# Nanobody variants against a HIT domain-containing protein

Target, a HIT domain-containing protein: MAYDDQNIFAKILRGELPAIKVYEDDQVLAFMDIMPQADGHTLVIPKTPAVTLLDLPPEAAAYTIQIVQKIAKAMEKALNLEGIVLMQLSGAAAGQTVPHVHFHLIPTNVHQLGRHAVELGDQEKIKELAEKIKAAL

Starting nanobody, numbered sequentially along the chain: EVQLVESGGGVVQPGGSLRLSCAASGSSISKYVMYWYRQAAGIERELIATITPEDGTYYVDSVKGRFTISRDNSENTMYLQMNSLRAEDTGLYYCAAQHIYSSSTDAYWGQGTLVTVSS

Folding the sequences together gives this model.
Amino acid sequence: MAYDDQNIFAKILRGELPAIKVYEDDQVLAFMDIMPQADGHTLVIPKTPAVTLLDLPPEAAAYTIQIVQKIAKAMEKALNLEGIVLMQLSGAAAGQTVPHVHFHLIPTNVHQLGRHAVELGDQEKIKELAEKIKAAL
Amino acid sequence: EVQLVESGGGVVQPGGSLRLSCAASGSSISKYVMYWYRQAAGIERELIATITPEDGTYYVDSVKGRFTISRDNSENTMYLQMNSLRAEDTGLYYCAAQHIYSSSTDAYWGQGTLVTVSS
């Protein structure tokens, strides 16, 4: 799969677009979705250029899932969650919209996913939720 | 799809101001990341400012504090307010747009508007 570095997440990684970040190290970035499907909707991406999980080198995949776990634990604690959906979509046919591999952490019921229009979230609320998640890391 | 047309370029003295406009048609800019690029003669096109659907902004250091990117979704138009212009700001200014959540990474580009800073 050919990776195109002009995708939105690659631009966030290069600092060409802002993001509300909750975690960053030399291999992974986690940030808030600005069109959330639920309060607290967080994205976790490896910095390794790969389109899907299928393209991601095994060592990068292994590290990224550890950070996904770390963020999910912080979300559960900070937001007093009873459940979290973890989702990665591989390919446009599965619904992938940004061709840089990303893991969704969505505090919702799986049967409620995609039931409302994709709209900008309340940015002040999103920033507030990001601060709560960061404080629980 | 979106089509973009820049306007507002011209000749201005050092220290002066210009306001560039990027008028969009074909689609609402509300779900696009919008960009201003600048190209001086003999140099690669340089990203200088960005505005996101949630009005997050980014500026390169050379324009920070002097240039302000903004947009008006009701007018379907993005702007670049350029103050305290310098000779090194001379160049062709392009606007560009990229849909925030699309499987296509293609950007849409305007034709460019020329800014000349000279006495």
């Amino acid at each position: 799969m050919a990776y195109d570095d002009q995708n939105i997440f690659a631009k966030i990684l290069r600092g060409e677009l802002p993001a509300i970040k909750v975690y960053e190290d030399d291999q992974v970035l986690a940030f808030m979705d600005i069109m959330p499907q639920a309060d607290g909707h967080t994205l976790v991406i490896p910095k390794t250029p790969a389109v899907t999980l299928l393209d991601l080198p095994p060592e990068a995949a292994a590290y990224t899932i550890q950070i996904v776990q770390k963020i999910a634990k912080a979300m559960e604690k900070a937001l007093n969650l009873e459940g979290i959906v973890l989702m990665q979509l591989s390919g446009a046919a599965a619904g992938q919209t940004v061709p840089h591999v990303h893991f969704h952490l969505i505090p919702t019921n799986v049967h409620q996913l995609g039931r409302h229009a994709v709209e900008l979230g309340d940015q002040e609320k999103i920033k507030e939720l990001a601060e709560k998640i960061k404080a629980a890391l | 799809e979106v089509q973009l047309v820049e306007s507002g370029g011209g000749v201005v003295q050092p220290g002066g101001s210009l306001r560039l406009s990027c008028a969009a048609s074909g689609s609402s800019i509300s779900k696009y990341v919008m960009y201003w690029y600048r190209q001086a003669a003999g140099i690669e096109r340089e990203l200088i400012a960005t505005i996101t659907p949630e009005d997050g902004t980014y500026y390169v250091d050379s324009v920070k504090g002097r240039f302000t990117i903004s947009r008006d979704n009701s007018e379907n138009t993005m702007y670049l307010q350029m103050n305290s212009l310098r000779a090194e700001d001379t160049g062709l200014y392009y606007c560009a747009a990229q849909h925030i959540y699309s499987s296509s990474t293609d950007a849409y580009w305007g034709q460019g508007t020329l800014v000349t800073v000279s006495s």

Every structure and binding outcome here is computed rather than measured.

## Round 1: Asn54 and Arg103

With asparagine in place of Glu54 and arginine in place of Ser103, the modelled binder looks like a large improvement and becomes the running best. In CDR2, Asn54 still rests against target Ile34 and Gln123 and adds a hydrogen bond to Gln123. In CDR3, Arg103 trades a backbone hydrogen bond with target Thr97 for one to the Gln96 backbone, and lies against Ala92 and Thr97. Either substitution could supply the gain.

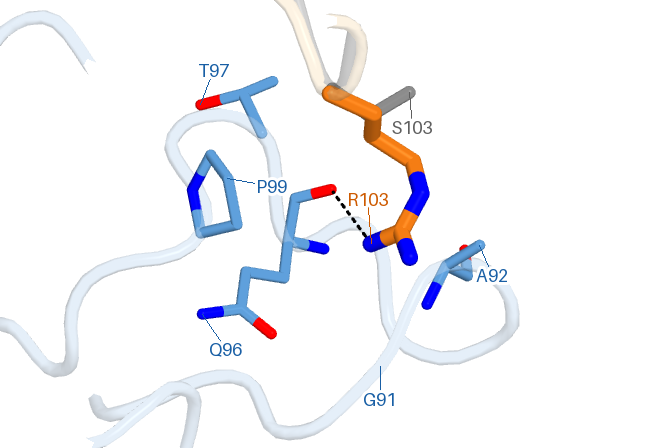
Arginine (orange) in place of Ser103 (gray), with target Ala92, Gln96 and Thr97 (blue). The close-ups each come from a single predicted structure, whose polar contacts are dashed; the text follows the consensus of the predictions, so the two can differ.

## Round 2: Arg54 and Asn102

With arginine in place of Asn54 and asparagine in place of Ser102, the nanobody is predicted to bind far more weakly, and both are dropped. No reliable pose emerges. Arginine may be too long for the spot beside target Ile34 and Gln123, though replacing Ser102, which skims target Thr97 to Pro99, could also matter.

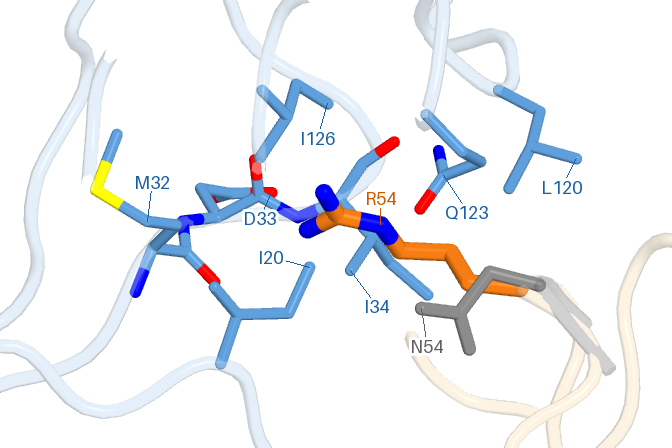
Arginine in place of Asn54, overlaid on the earlier pose, with target Ile34, Leu120 and Gln123.

## Round 3: Phe58 and Arg102

Phenylalanine in place of Tyr58, with arginine in place of Ser102, is strongly unfavorable for predicted binding. Phe58 keeps the CDR2 contacts with target Gly15 and Glu16, while Arg102 only grazes target Thr97. Elsewhere, binder Lys31, Val33 and Arg103 lose target Met35, Ile8 and Ala92, respectively, suggesting that the bulky arginine shifts the fit. Neither substitution is kept.

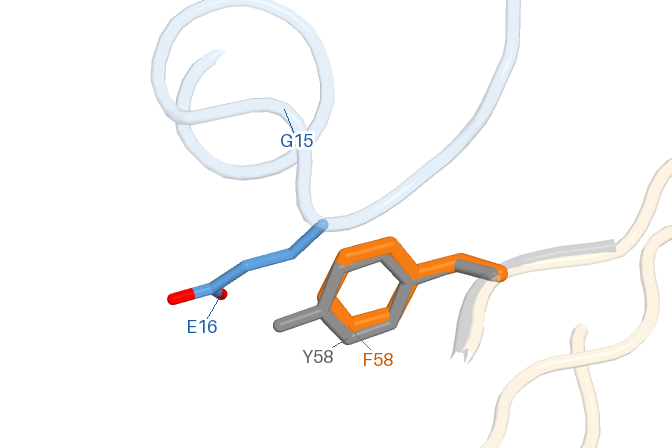
Phenylalanine in place of Tyr58, with target Gly15 and Glu16.

## Round 4: Arg58 and His105

Engineered into the running best, arginine in place of Tyr58 and histidine in place of Thr105 loosen predicted binding. Arg58 leaves target Gly15 to lie along Glu16, Leu17 and Pro18. In CDR3, His105 keeps the hydrogen bond to target Asp4 but loses Gln6 and Asn7, perhaps because a ring fits less snugly than threonine. The pair is set aside.

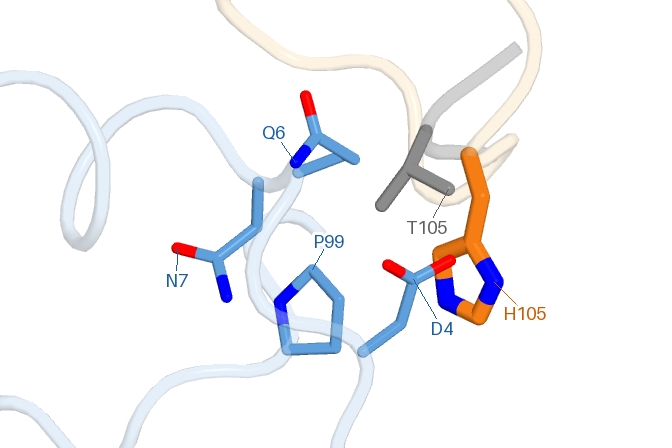
Histidine in place of Thr105, with target Asp4, Gln6 and Asn7.

## Round 5: Asn50 and Asn103

The mutant with asparagine in place of both Thr50 and Arg103 looks like a large step backward in the predictions and is discarded. Its pose is uncertain. Both original residues hydrogen-bond to the target backbone, Thr50 in CDR2 at Glu16 and Arg103 at Gln96, and asparagine may lack the shape or reach to stand in.

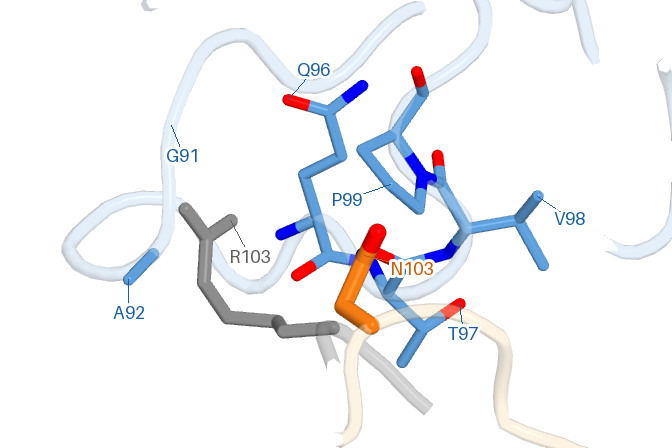
Asparagine in place of Arg103, overlaid on the earlier pose, with target Ala92, Gln96 and Thr97.

## Round 6: His103 and Glu105

With histidine in place of Arg103 and glutamate in place of Thr105, this binder is expected to bind far more weakly. His103 hardly reaches target Gln96 and Thr97. Glu105 retains the packing but replaces a hydrogen bond to target Asp4 with a nearby negative charge, which probably repels it. The running best stands.

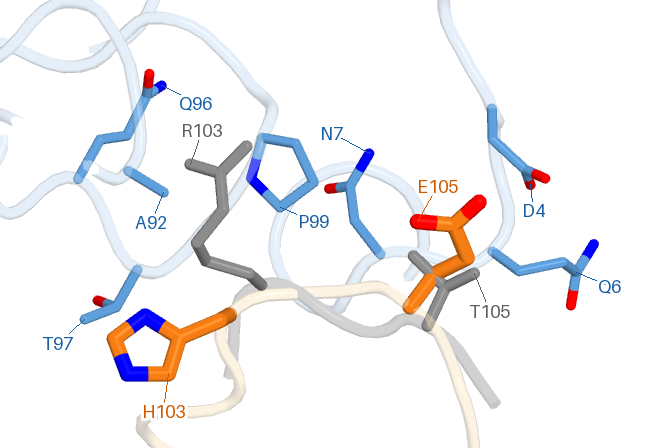
Glutamate in place of Thr105 and histidine in place of Arg103, with target Asp4, Gln96 and Thr97.

## Round 7: Asn58 and Asn105

Asparagine in place of both Tyr58 and Thr105 is about neutral for predicted binding and is not adopted. Asn58 exchanges packing against target Gly15 for a hydrogen bond to its backbone. Asn105 bonds to both the side chain and backbone of target Asp4. Small, uncharged polar groups appear tolerable here, but the added bonds bring no net gain.

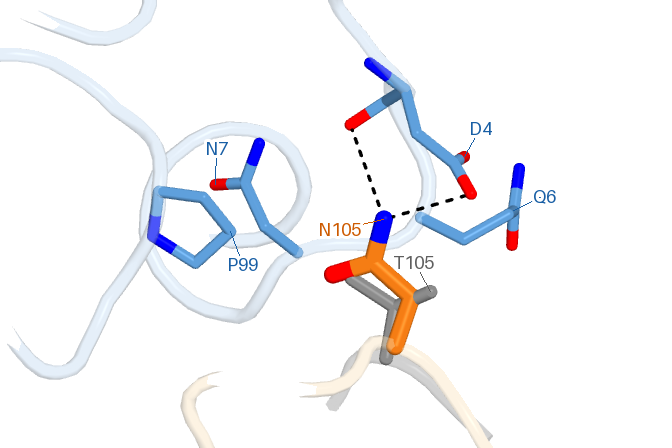
Asparagine in place of Thr105, with target Asp4, Gln6 and Asn7.

## Round 8: Phe100 and Met101

Built into CDR3, phenylalanine in place of Ile100 and methionine in place of Tyr101 roughly preserve modelled binding. Phe100 keeps target Ile34 and swaps Met35 for Ile8. Met101 gives up the hydrogen bond to target Asp33 and moves from Met35 and Val118 to Phe9 and Val98. The new nonpolar contacts may offset the losses. The running best is unchanged.

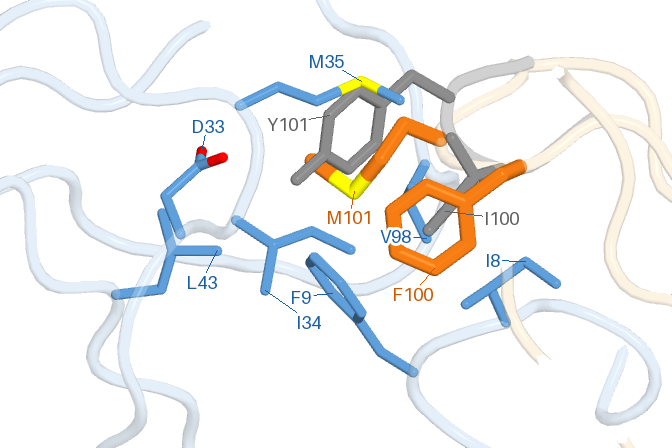
Methionine in place of Tyr101 and phenylalanine in place of Ile100, with target Ile8, Phe9, Asp33 and Ile34.

## Round 9: Leu58 and Lys100

With leucine in place of Tyr58 and lysine in place of Ile100, the prediction honestly looks like a major setback, and neither is retained. There is no dependable pose to inspect. Ile100 sits against target Ile34 and Met35, so burying a charge there is a plausible cost, although Leu58 may contribute.

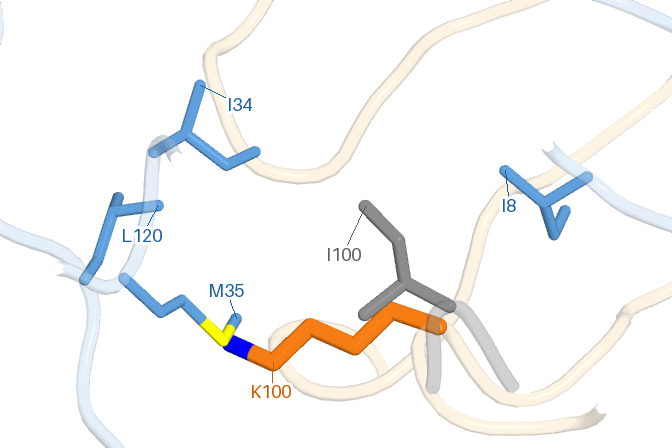
Lysine in place of Ile100, overlaid on the earlier pose, with target Ile8, Ile34 and Met35.

## Round 10: Ser57 and Phe101

With serine in place of Thr57 and phenylalanine in place of Tyr101, computed binding is weaker, so both are left behind. Position 57 in CDR2 only brushes target Pro18 either way. Phe101 still meets target Met35 and Val118 but lacks the hydroxyl that bonds to Asp33, the likelier cause. Methionine also loses that bond in round 8, where other packing may compensate.

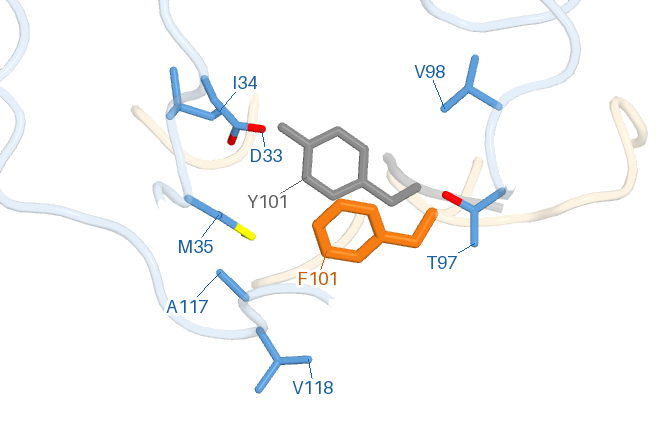
Phenylalanine in place of Tyr101, with target Asp33, Met35 and Val118.

## Round 11: Glu33 and Asn58

Glutamate in place of Val33, with asparagine in place of Tyr58, is predicted to be highly unfavorable for binding and is rejected. The pose is unresolved. Because Asn58 is tolerated in round 7, suspicion falls on Glu33, which puts a charge where the CDR1 valine touches target Ile8 and Leu17.

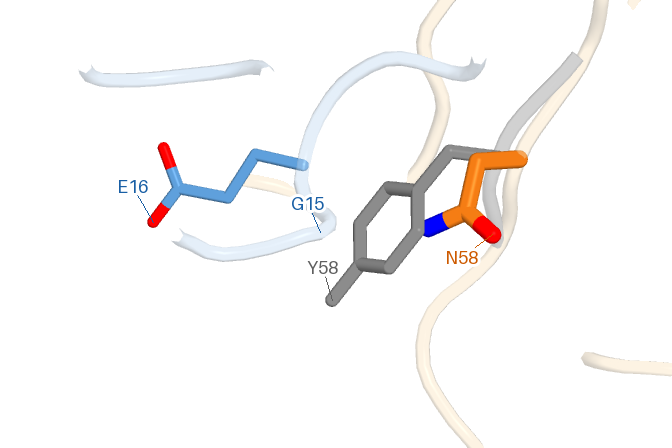
Asparagine in place of Tyr58, overlaid on the earlier pose, with target Gly15 and Glu16.

## Round 12: Val53 and Ser54

Introduced together, valine in place of Pro53 and serine in place of Asn54 greatly loosen predicted binding and go no further. No trustworthy pose results. Proline's rigid ring may hold CDR2 against target Ile34 and Met35, and serine may be too short to reach target Gln123.

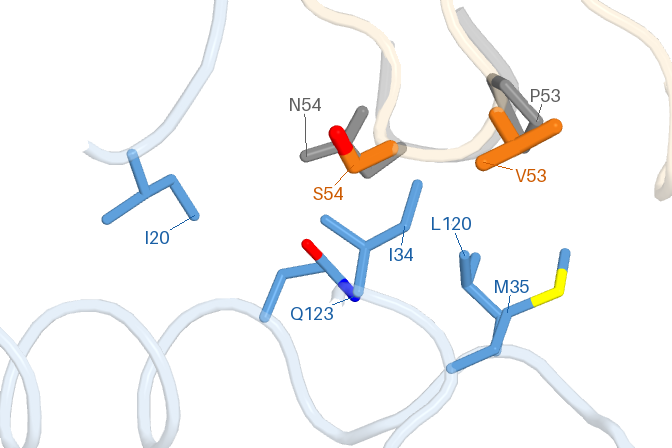
Serine in place of Asn54 and valine in place of Pro53, overlaid on the earlier pose, with target Ile34, Met35 and Gln123.

## Round 13: Val52 and Glu100

The modelled mutant with valine in place of Thr52 and glutamate in place of Ile100 looks like a long step backward and is dropped. It cannot be placed reliably. Valine removes a CDR2 hydroxyl beside target Pro18, while glutamate brings charge toward target Ile34 and Met35. Together with round 9, this suggests that the nonpolar patch disfavors either charge.

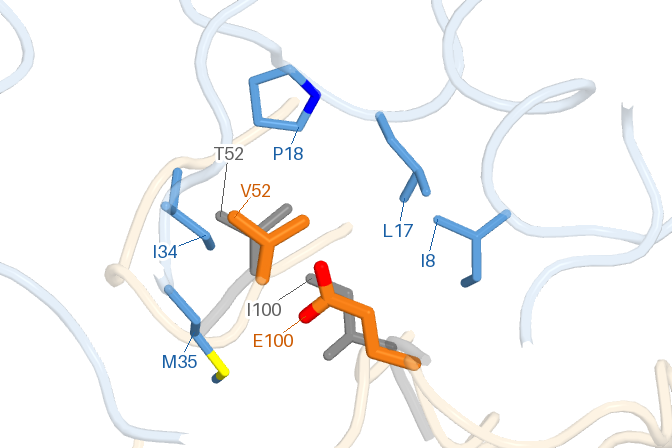
Glutamate in place of Ile100 and valine in place of Thr52, with target Pro18, Ile34 and Met35.

## Round 14: Leu56 and Trp58

With leucine in place of Gly56 and tryptophan in place of Tyr58, this binder is predicted to bind more strongly and becomes the running best. Glycine scarcely meets target Pro18, whereas leucine supplies a nonpolar side chain that covers Pro18 and Ala19. Trp58 trades packing against target Gly15 and Glu16 for a hydrogen bond to the Gly15 backbone. Both may help.

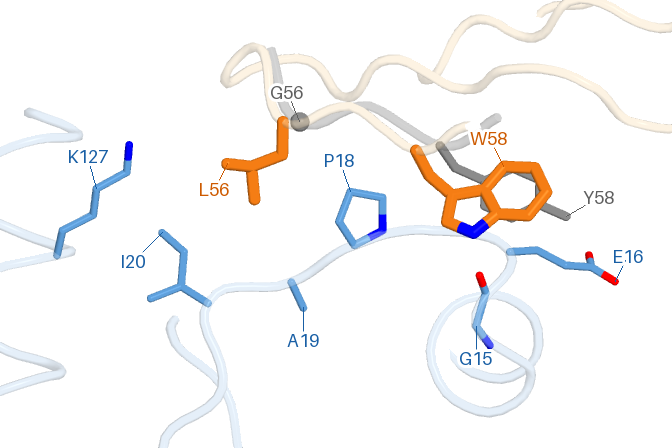
Tryptophan in place of Tyr58 and leucine in place of Gly56, with target Gly15, Pro18 and Ala19.

## Round 15: Leu31 and Thr103

Leucine in place of Lys31, with threonine in place of Arg103, is unfavorable for computed binding. In CDR1, Leu31 keeps target Met35 and adds Leu120, but cannot make lysine's hydrogen bond to the Val118 backbone. The shorter Thr103 retains target Thr97 and loses Ala92. Either loss could explain the decline, and neither substitution carries forward.

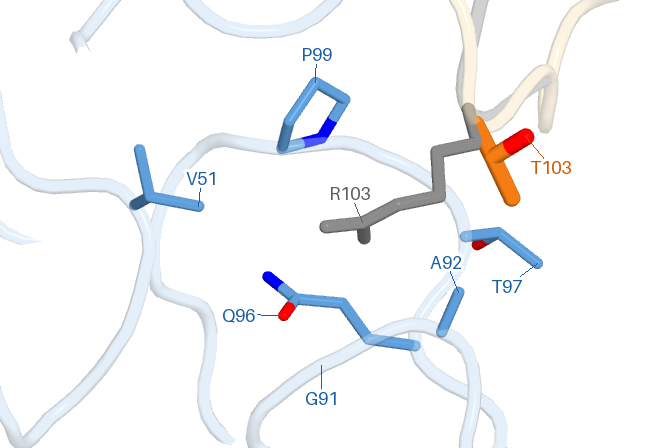
Threonine in place of Arg103, with target Ala92, Gln96 and Thr97.

## Round 16: Phe35 and Tyr100

Engineered into the running best, phenylalanine in place of Tyr35 and tyrosine in place of Ile100 tighten predicted binding, and both are kept. In CDR1, Phe35 loses the hydrogen bond to target Lys11 but rests against Lys11 and Leu17. Tyr100 leaves target Met35 for Ile8 and Ile34, which a broad ring may bridge well. Binder Arg103 also regains a bond to the target Gln96 backbone, so the credit cannot be assigned.

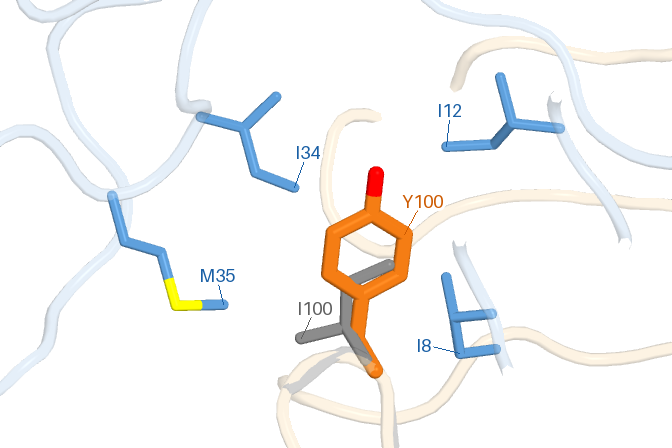
Tyrosine in place of Ile100, with target Ile8, Ile34 and Met35.

## Round 17: Arg58 and Glu98

With arginine in place of Trp58 and glutamate in place of Gln98, the prediction looks like a step backward, and the running best stays. Arg58 keeps the bond to target Gly15 and adds packing. In CDR3, Glu98 forms a salt bridge with target Lys11 but loses Ile8 and the bond to the Gln6 backbone. Glutamine's amide can both donate and accept hydrogen bonds, which may matter more than pairing charges.

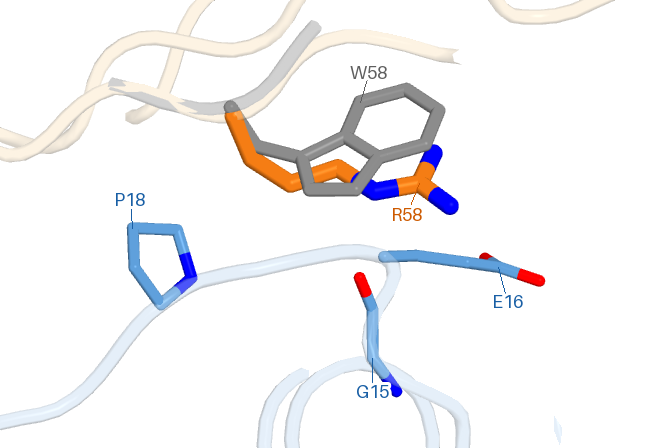
Arginine in place of Trp58, with target Gly15, Glu16 and Pro18.

## Round 18: Tyr103 and Asn105

With tyrosine in place of Arg103 and asparagine in place of Thr105, the nanobody is expected to bind about as strongly as before. Tyr103 spreads over more of the target, including Gly91 and Pro99, and bonds to the backbone of Thr97 instead of Gln96. Asn105 preserves the bond to target Asp4. The contacts do not explain why the wider footprint gains nothing, and the pair is not adopted.

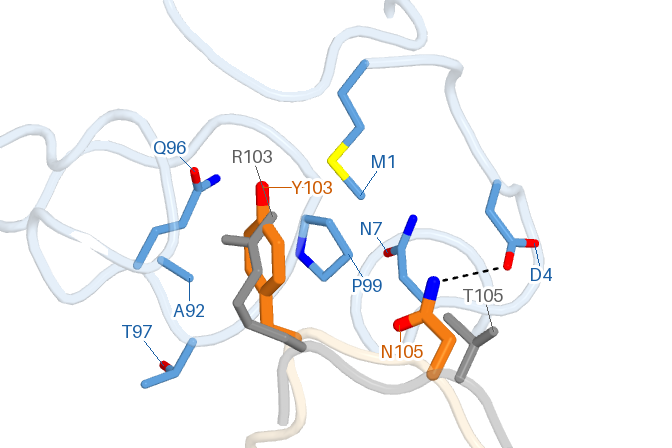
Tyrosine in place of Arg103 and asparagine in place of Thr105, with target Asp4, Ala92, Thr97 and Pro99.

## The design with Phe35, Asn54, Leu56, Trp58, Tyr100 and Arg103

The overall best combines rounds 1, 14 and 16. Its interface is modelled with confidence, and its predicted binding is far better than the starting nanobody's.

Final sequence: EVQLVESGGGVVQPGGSLRLSCAASGSSISKYVMFWYRQAAGIERELIATITPNDLTWYVDSVKGRFTISRDNSENTMYLQMNSLRAEDTGLYYCAAQHYYSRSTDAYWGQGTLVTVSS

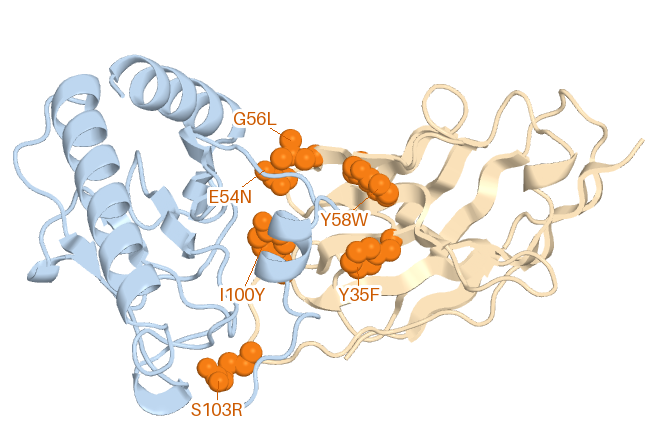
The final complex, with the target pale blue, the binder pale orange and side chains that differ from the start as orange spheres.

## What this target wants from a binder

The predictions favor nonpolar cover for target Ile8, Leu17, Pro18, Ala19 and Ile34, supplied by binder Val33, Phe35, Pro53, Leu56 and the ring of Tyr100. Around these they favor well-placed hydrogen bonds from binder to target: Asn54 to Gln123, Gln98 to Gln6 and Lys11, Tyr101 to Asp33, and Lys31, Thr50 and Trp58 to the backbones of Val118, Glu16 and Gly15, respectively. Binder position 103 does best with a large side chain that reaches target Ala92, such as arginine or tyrosine. Position 105 suits a small, neutral partner for target Asp4, such as threonine or asparagine.

The predictions argue against charge at binder position 100, glutamate at 33, 98 or 105, arginine at 54 or 58, and enlarging Ser102. Because every substitution is tested in a pair, these preferences for individual positions remain inferences.